Our target is a nucleotide kinase, possibly just one domain of it, and the binder is a 65-residue minibinder built from three helices. Every verdict on binding below, like every structure, is computed by a model rather than measured at the bench.

Target sequence: MINKELKFIADYYGLENQLGKCIEELNELVEALSCKNIDHVQEEVADVENMLEQIKYLLGLSDYSIRCIRLGKTFRQLTRMVNQDPSIAVKIQALRTADNKEPGYDSVNEPKHYKLDGLDIESIDVIRAVLGENGFKAFCRGNALKYLIRADNKGGLEDLEKARVYLSWEIDGRNPNESKTKTYEEK
Starting binder sequence: MKNFSREEIITIFEKILSFYEAMGDEDSEGMIQLLRQALEEADEMSDQELKETLMFVREFLLNGA

In the starting pose, the binder's first helix runs along the target's L116 to V130 stretch. Binder F19 sits among target I127, F139, Y166 and W169. Where the first helix gives way to the second, binder D25 and D27 pair with target R150, and binder E26 with target K154. On the third helix, binder E52 pairs with target R96, while L61 and L62 rest against target L131. This design is our first parent sequence.

Take binder E8, on the first helix, whose side chain hydrogen-bonds to the backbone of target L116, and L54, on the third, which lightly grazes target V130. Compared with the parent sequence, does the E8Q/L54N mutant improve binding? No, predicted binding declines sharply, and the parent stays. The model no longer settles on a reliable pose, so there are no new contacts to read. Perhaps losing a charge and a greasy side chain together is too much, but the two changes can't be separated.

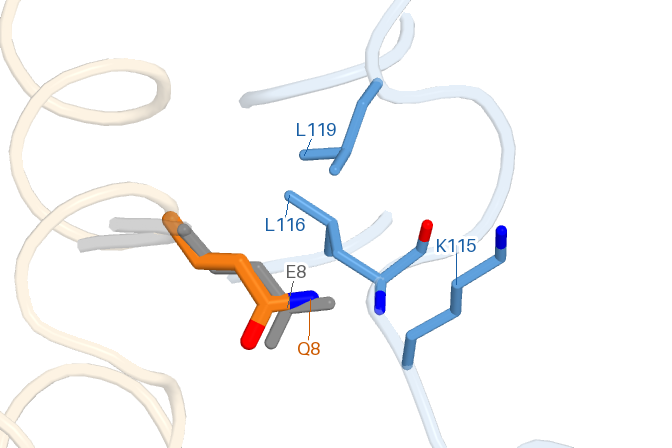
E8Q, with the old side chain gray, the new one orange and target residues K115, L116 and L119 blue, the mutant laid onto the earlier pose. Each close-up shows one of several predicted models, with close polar atoms joined by dashes; some don't hold up in repeat predictions, and the text doesn't count them.

Now four changes at once. Binder K2 has no lasting contact, T11 rests on target L119, F19 fills the aromatic pocket described above, and F60 touches target Y64 and C68, with its backbone bonded to Y64. How does K2R/T11I/F19H/F60Y look for binding? Promising: predicted binding improves, and all four changes carry forward. H19 keeps I127, Y166 and W169 and adds a hydrogen bond to Y166, which phenylalanine's side chain cannot make. That may help, though T11 and F60 lose contacts and no single change can take the credit.

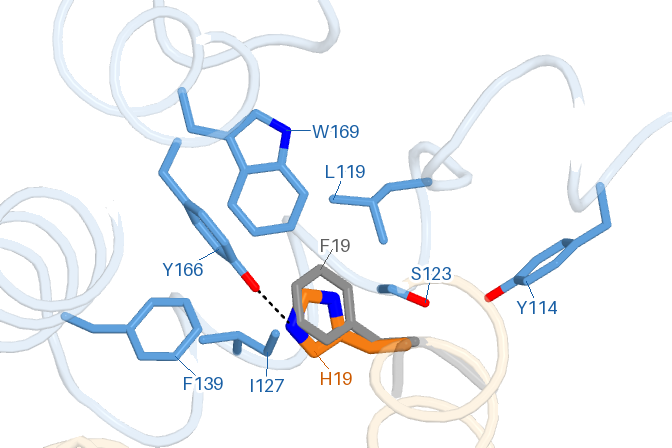
F19H beside target residues Y114, L119, S123, I127, F139, Y166 and W169.

In this new parent sequence, binder E52 on the third helix has no lasting contact with the target. What does E52V do to affinity? It lowers it, by prediction, so glutamate stays. V52 has no lasting contact either, so the site itself doesn't explain the result. The pose shifts, though: D25 leaves target Y147 and D27 loses its salt bridge with target R150, which may be where the cost lies.

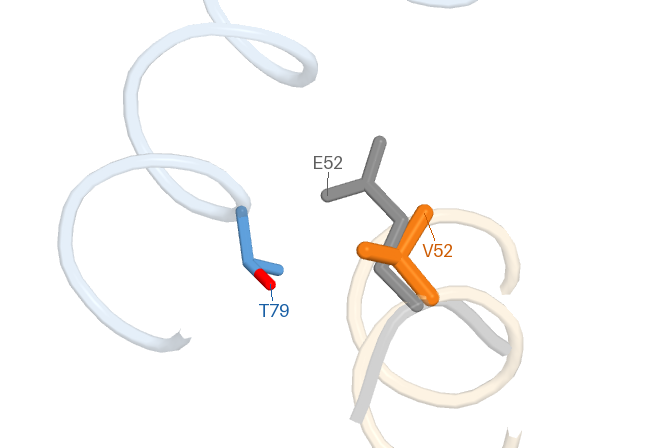
E52V near target residue T79.

Suppose position 52 gets a large aromatic instead, while binder I16, which lightly touches target V126 and I127, becomes serine. Has the I16S/E52W mutant improved on the parent sequence? No, binding is predicted to decline, and neither change is kept. W52 does gain contacts with target L78, I92 and R96, but S16 only brushes I127 and binder L54 leaves V130. Putting a small polar side chain beside greasy residues may hurt, though the pair leaves this unproven.

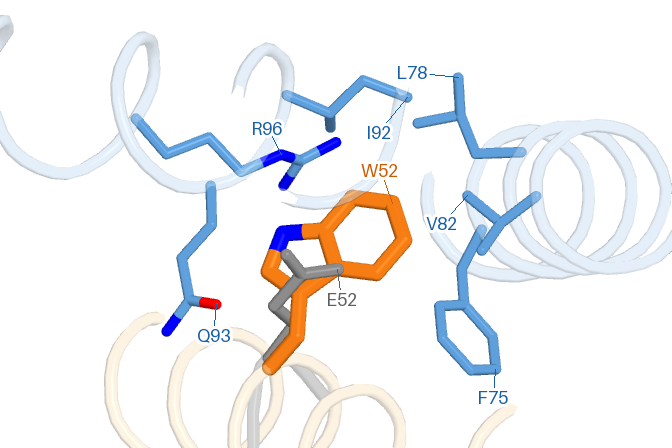
E52W among target residues F75, L78, V82, I92, Q93 and R96.

Binder I12, on the first helix, lies against target V126 and V130. Leucine is the same size, with its branch placed differently. How does I12L look for binding? Poor; predicted binding deteriorates, and isoleucine stays. L12 still touches both valines, and binder A65 even gains target G142, so the contacts don't explain the drop. A slightly worse fit is possible, but only a guess.

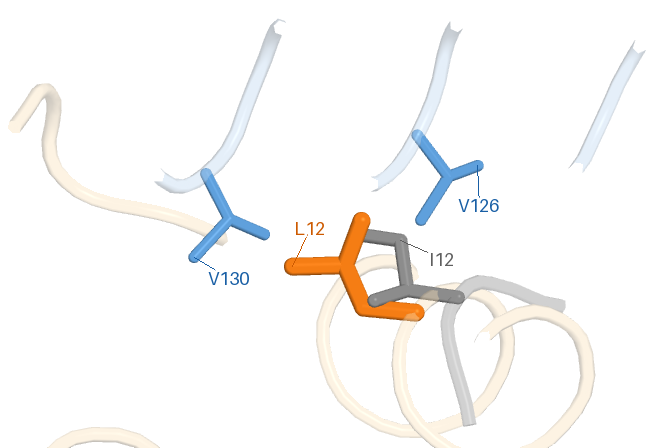
I12L against target residues V126 and V130.

The next mutant returns binder H19, with its Y166 hydrogen bond, to phenylalanine. It also alters Q37, which lightly touches target R67 and L71, T53, which rests on target Y64, and F56, which grazes target C68. What does H19F/Q37E/T53V/F56Y do to affinity? It leaves it about unchanged in the model, so the parent sequence stands. F19 regains a wide set of greasy contacts, E37 forms a salt bridge with R67, V53 keeps Y64, and Y56 settles more firmly on C68. Gains and losses may be cancelling out.

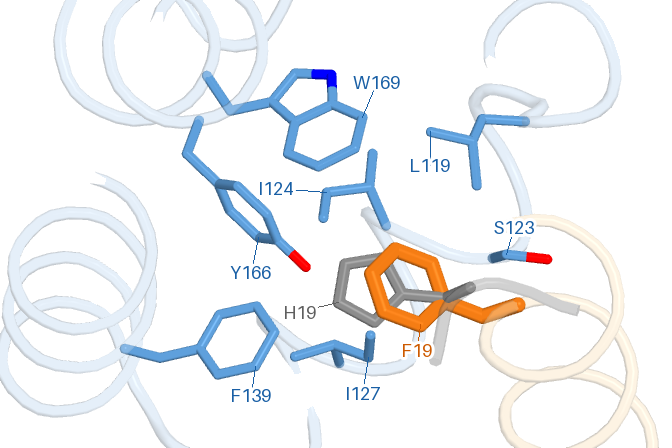
H19F among target residues L119, S123, I124, I127, F139, Y166 and W169.

What if H19 becomes glutamine instead? Q37E returns as well, joined by changes at two second-helix residues: E26, salt-bridged to target K154, and E29, resting on target F75. Does H19Q/E26A/E29V/Q37E improve binding over the parent sequence? No, it is predicted to decline, and all four changes are dropped. Q19 keeps only W169, and A26 gives up its salt bridge, though its backbone now bonds to target S65, as does V29's. E37 pairs with target R76. Losing the ring at 19 and the charge at 26 may outweigh that, but the mix hides each share.

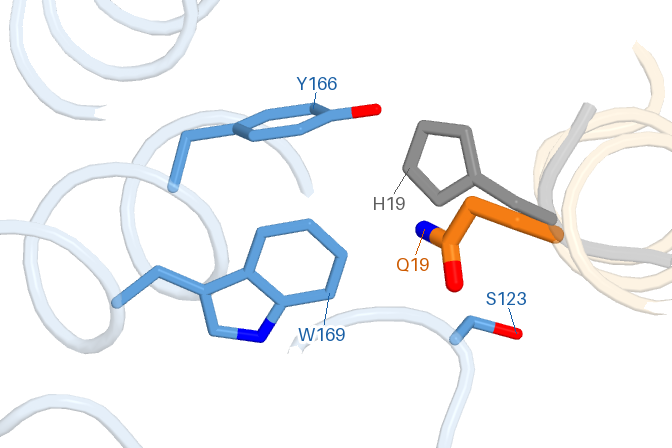
H19Q near target residues S123, Y166 and W169.

Let's isolate one of those changes. Binder Q37, on the second helix, lightly touches target R67 and L71. How does Q37E look on its own? Promising: predicted binding improves, and E37 joins the parent sequence. It forms a salt bridge with target R76, a natural match of opposite charges. The pose also shifts: F4 moves from target V130 to L116, and D25 trades target K146 for K162.

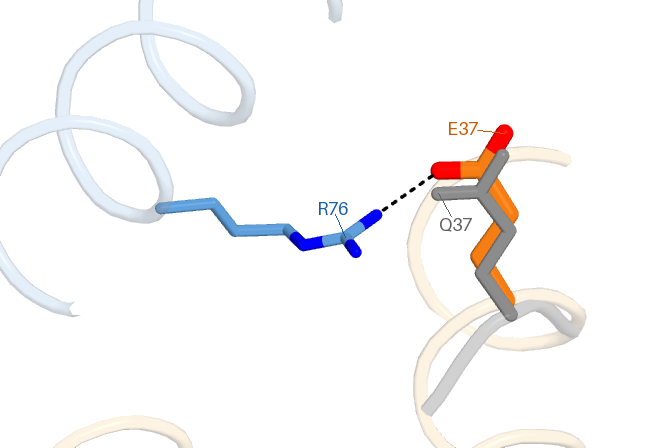
Q37E facing target residue R76.

Back to binder E8, which now lies against target L116. What does the bulky aromatic in E8F do to affinity? It lowers it a great deal, by prediction, so glutamate stays. F8 touches L116 only faintly, F4 loses L116 altogether, and D25 swaps K162 back for K146. The larger, uncharged ring probably fits this spot poorly.

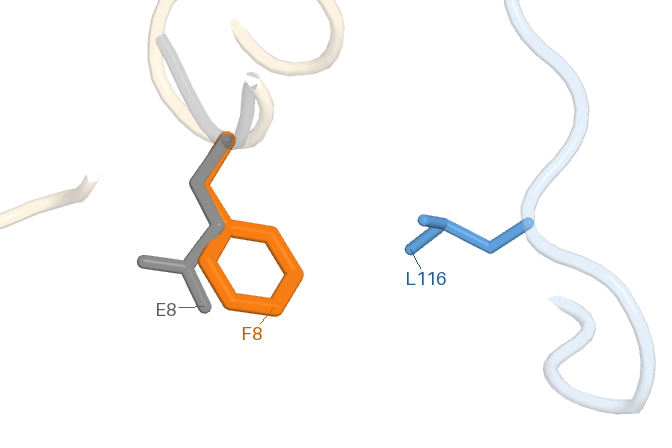
E8F beside target residue L116.

Four more changes arrive together. Binder F4 rests on target L116, Y20 grazes target F139, and L34 grazes target C68 and G72. E26 salt-bridges target K154, while its backbone bonds to S65. Has F4W/Y20D/E26P/L34T improved on the parent sequence? No, predicted binding declines, and none is kept. W4 finds target A129 and V130 instead, D20 and T34 lose touch, and P26 only skims S65 and K154. The lost charge at 26 is a plausible cost, but not a proven one.

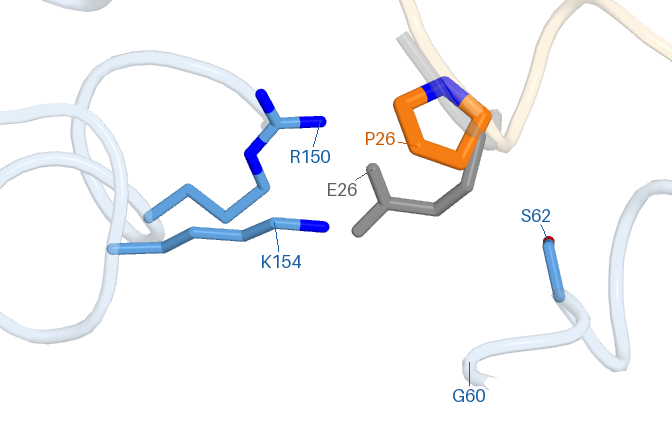
E26P near target residues G60, S62, R150 and K154.

Binder K15 is busy: its side chain bonds to the backbone of target I121, and its own backbone bonds to S123. Nearby, I11 lightly touches target L116. How does I11V/K15E look for binding? Poor; predicted binding deteriorates badly, and the parent sequence stays. V11 meets L116 more firmly, but E15 keeps only its contacts with S123 and V126, and both hydrogen bonds vanish. Reversing the charge at 15 is the likelier culprit, though the two changes were not tested apart.

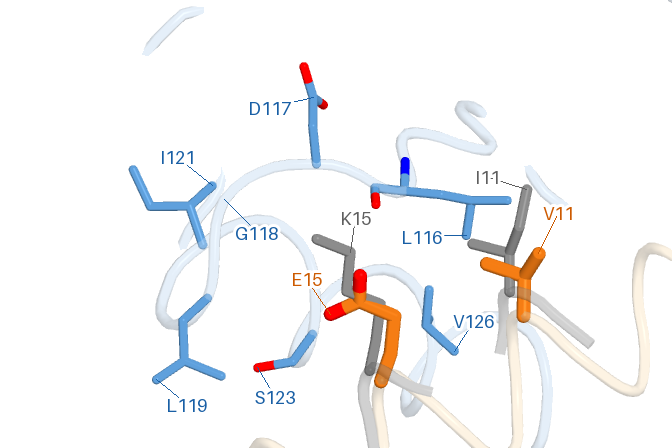
K15E and I11V among target residues L116, D117, G118, L119, I121, S123 and V126.

Binder D25, in the loop between the first two helices, hydrogen-bonds to target Y147 and salt-bridges R150 and K162, despite having target D159 close by. What does D25R do to affinity? It lowers it greatly, by prediction, so aspartate stays. R25 holds no lasting contact, and neighboring E26 loses its hold on S62, S65 and K154. A positive charge probably can't settle beside an arginine and a lysine.

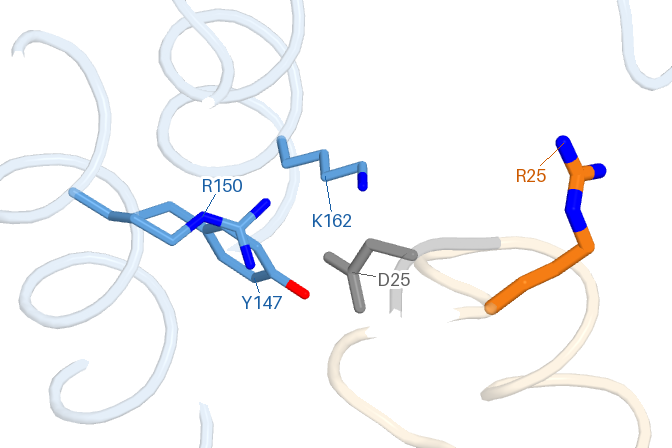
D25R near target residues Y147, R150 and K162.

Would an aromatic do better in that same loop position? Compared with the parent sequence, does D25W improve binding? No, predicted binding again declines sharply, and D25 remains. W25 keeps the hydrogen bond to Y147 and touches K162 and Y166, yet a neutral side chain cannot form the salt bridges. The backbone bonds from K15 to S123 and from E26 to S65 are lost too.

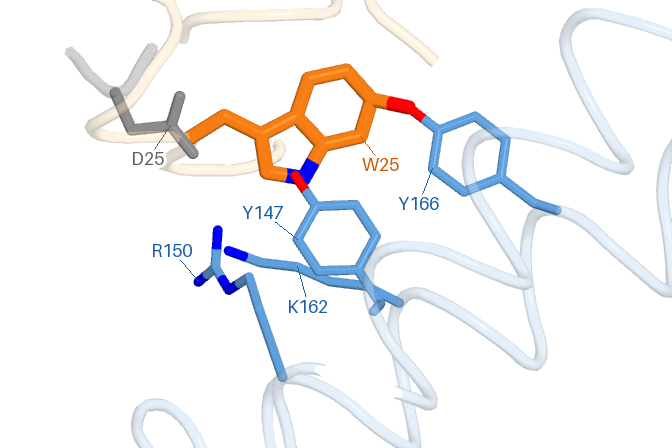
D25W near target residues Y147, R150, K162 and Y166.

Next come two quieter positions. Binder E29, on the second helix, bonds to target S65 through its backbone, and E59, on the third, lightly touches target N100. How does E29I/E59D look for binding? Promising: predicted binding improves, and both changes carry forward. I29 keeps the backbone bond, while D59 grazes target K101 instead. Local contacts hardly change, so they explain little. Elsewhere, R2 reaches target E110 and K15 bonds to the backbone of G118, which may contribute.

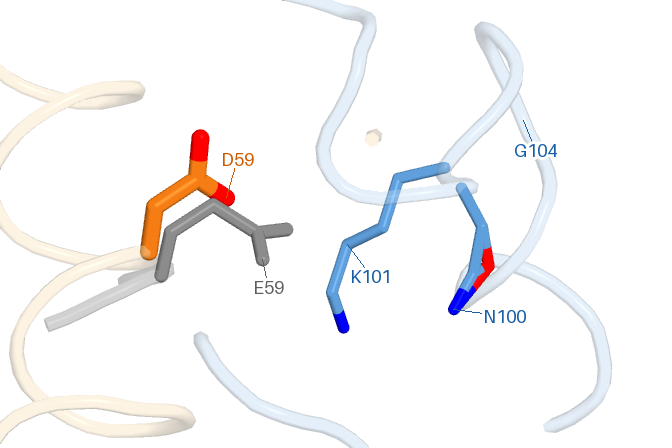
E59D near target residues N100, K101 and G104.

Binder E49, on the third helix, hydrogen-bonds to target N83. What does E49M do to affinity? It lowers it substantially, by prediction, so glutamate stays. M49 rests on target F75, but its greasy side chain can't replace the hydrogen bond. The pose shifts as well, costing K15 its bonds to G118 and S123.

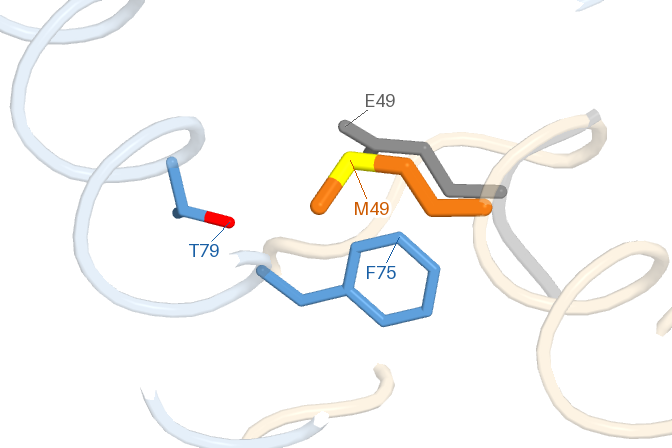
E49M near target residues F75 and T79.

Binder F56, on the third helix, now presses against target L71, G72 and F75. Has F56V improved on the parent sequence? No, predicted binding declines sharply, and the ring stays. V56 makes no lasting contact, probably because it is too small to fill the space, and R2 and K15 lose contacts elsewhere.

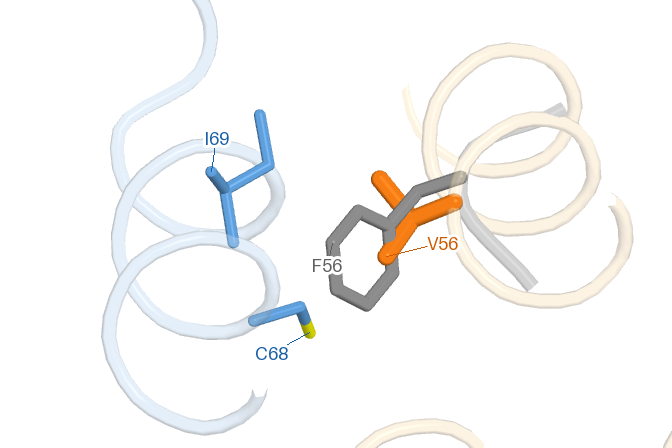
F56V near target residues C68 and I69.

Histidine at 56 keeps a ring. It comes with changes at E14, which has no lasting contact, L34, which grazes target C68 and G72, and R58, whose side chain bonds to the backbone of target V130 even with K101 close by. How does E14Q/L34Y/F56H/R58H look? Poor; predicted binding deteriorates badly, and the parent sequence stands. Y34 rests on G72 and H56 keeps L71 and F75, but H58 touches V130 and L131 without that hydrogen bond. Its loss may matter, though four changes together leave the cause open.

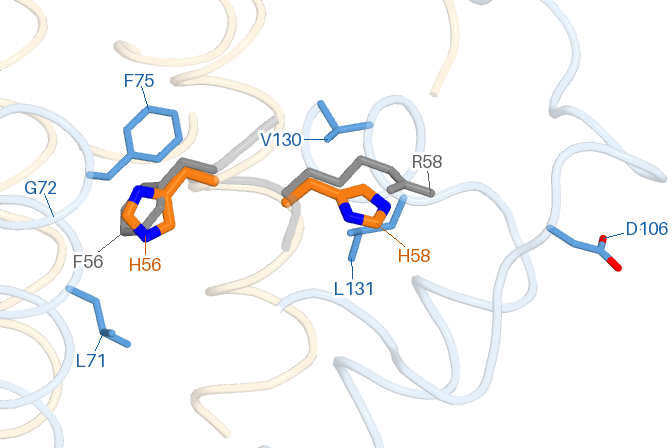
R58H and F56H among target residues L71, G72, F75, D106, V130 and L131.

The best design overall is therefore the parent sequence left by E29I/E59D, predicted to bind far better than the starting design.

Final binder sequence: MRNFSREEIIIIFEKILSHYEAMGDEDSIGMIQLLREALEEADEMSDQELKETLMFVRDYLLNGA

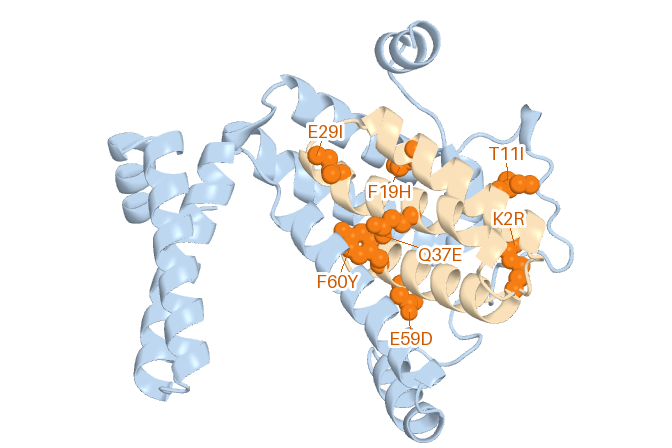
The whole final complex, with the target pale blue, the binder pale orange and the side chains that differ from the start shown as orange spheres.

So what does this target want from a binder? The predictions favor charges matched to its basic patches: an acid at binder 25 for R150 and K162, and glutamate at 37 for R76. They also favor keeping the acids at 8, 49 and 52, though the contacts at 52 don't say why. Lysine suits position 15, where it reaches the backbone of the target's G118 and I121, but its reversal was tested only alongside I11V.

Greasy contacts need the right shape as well as the right character. Isoleucine is favored over leucine at 12, and phenylalanine over valine at 56. At 19, a ring that reaches Y166 and W169 looks useful, but histidine's edge over phenylalanine is unsettled because each arrived with other changes. Acid at 26 and arginine at 58 are reasonable to keep, with the same caution.

What to avoid, on these predictions, is a positive or neutral side chain at 25, a bulky ring at 8, or trading the acid at 49 for grease. New contacts alone are no guarantee: W52 and M49 both gained some, and both mutants were predicted to bind worse.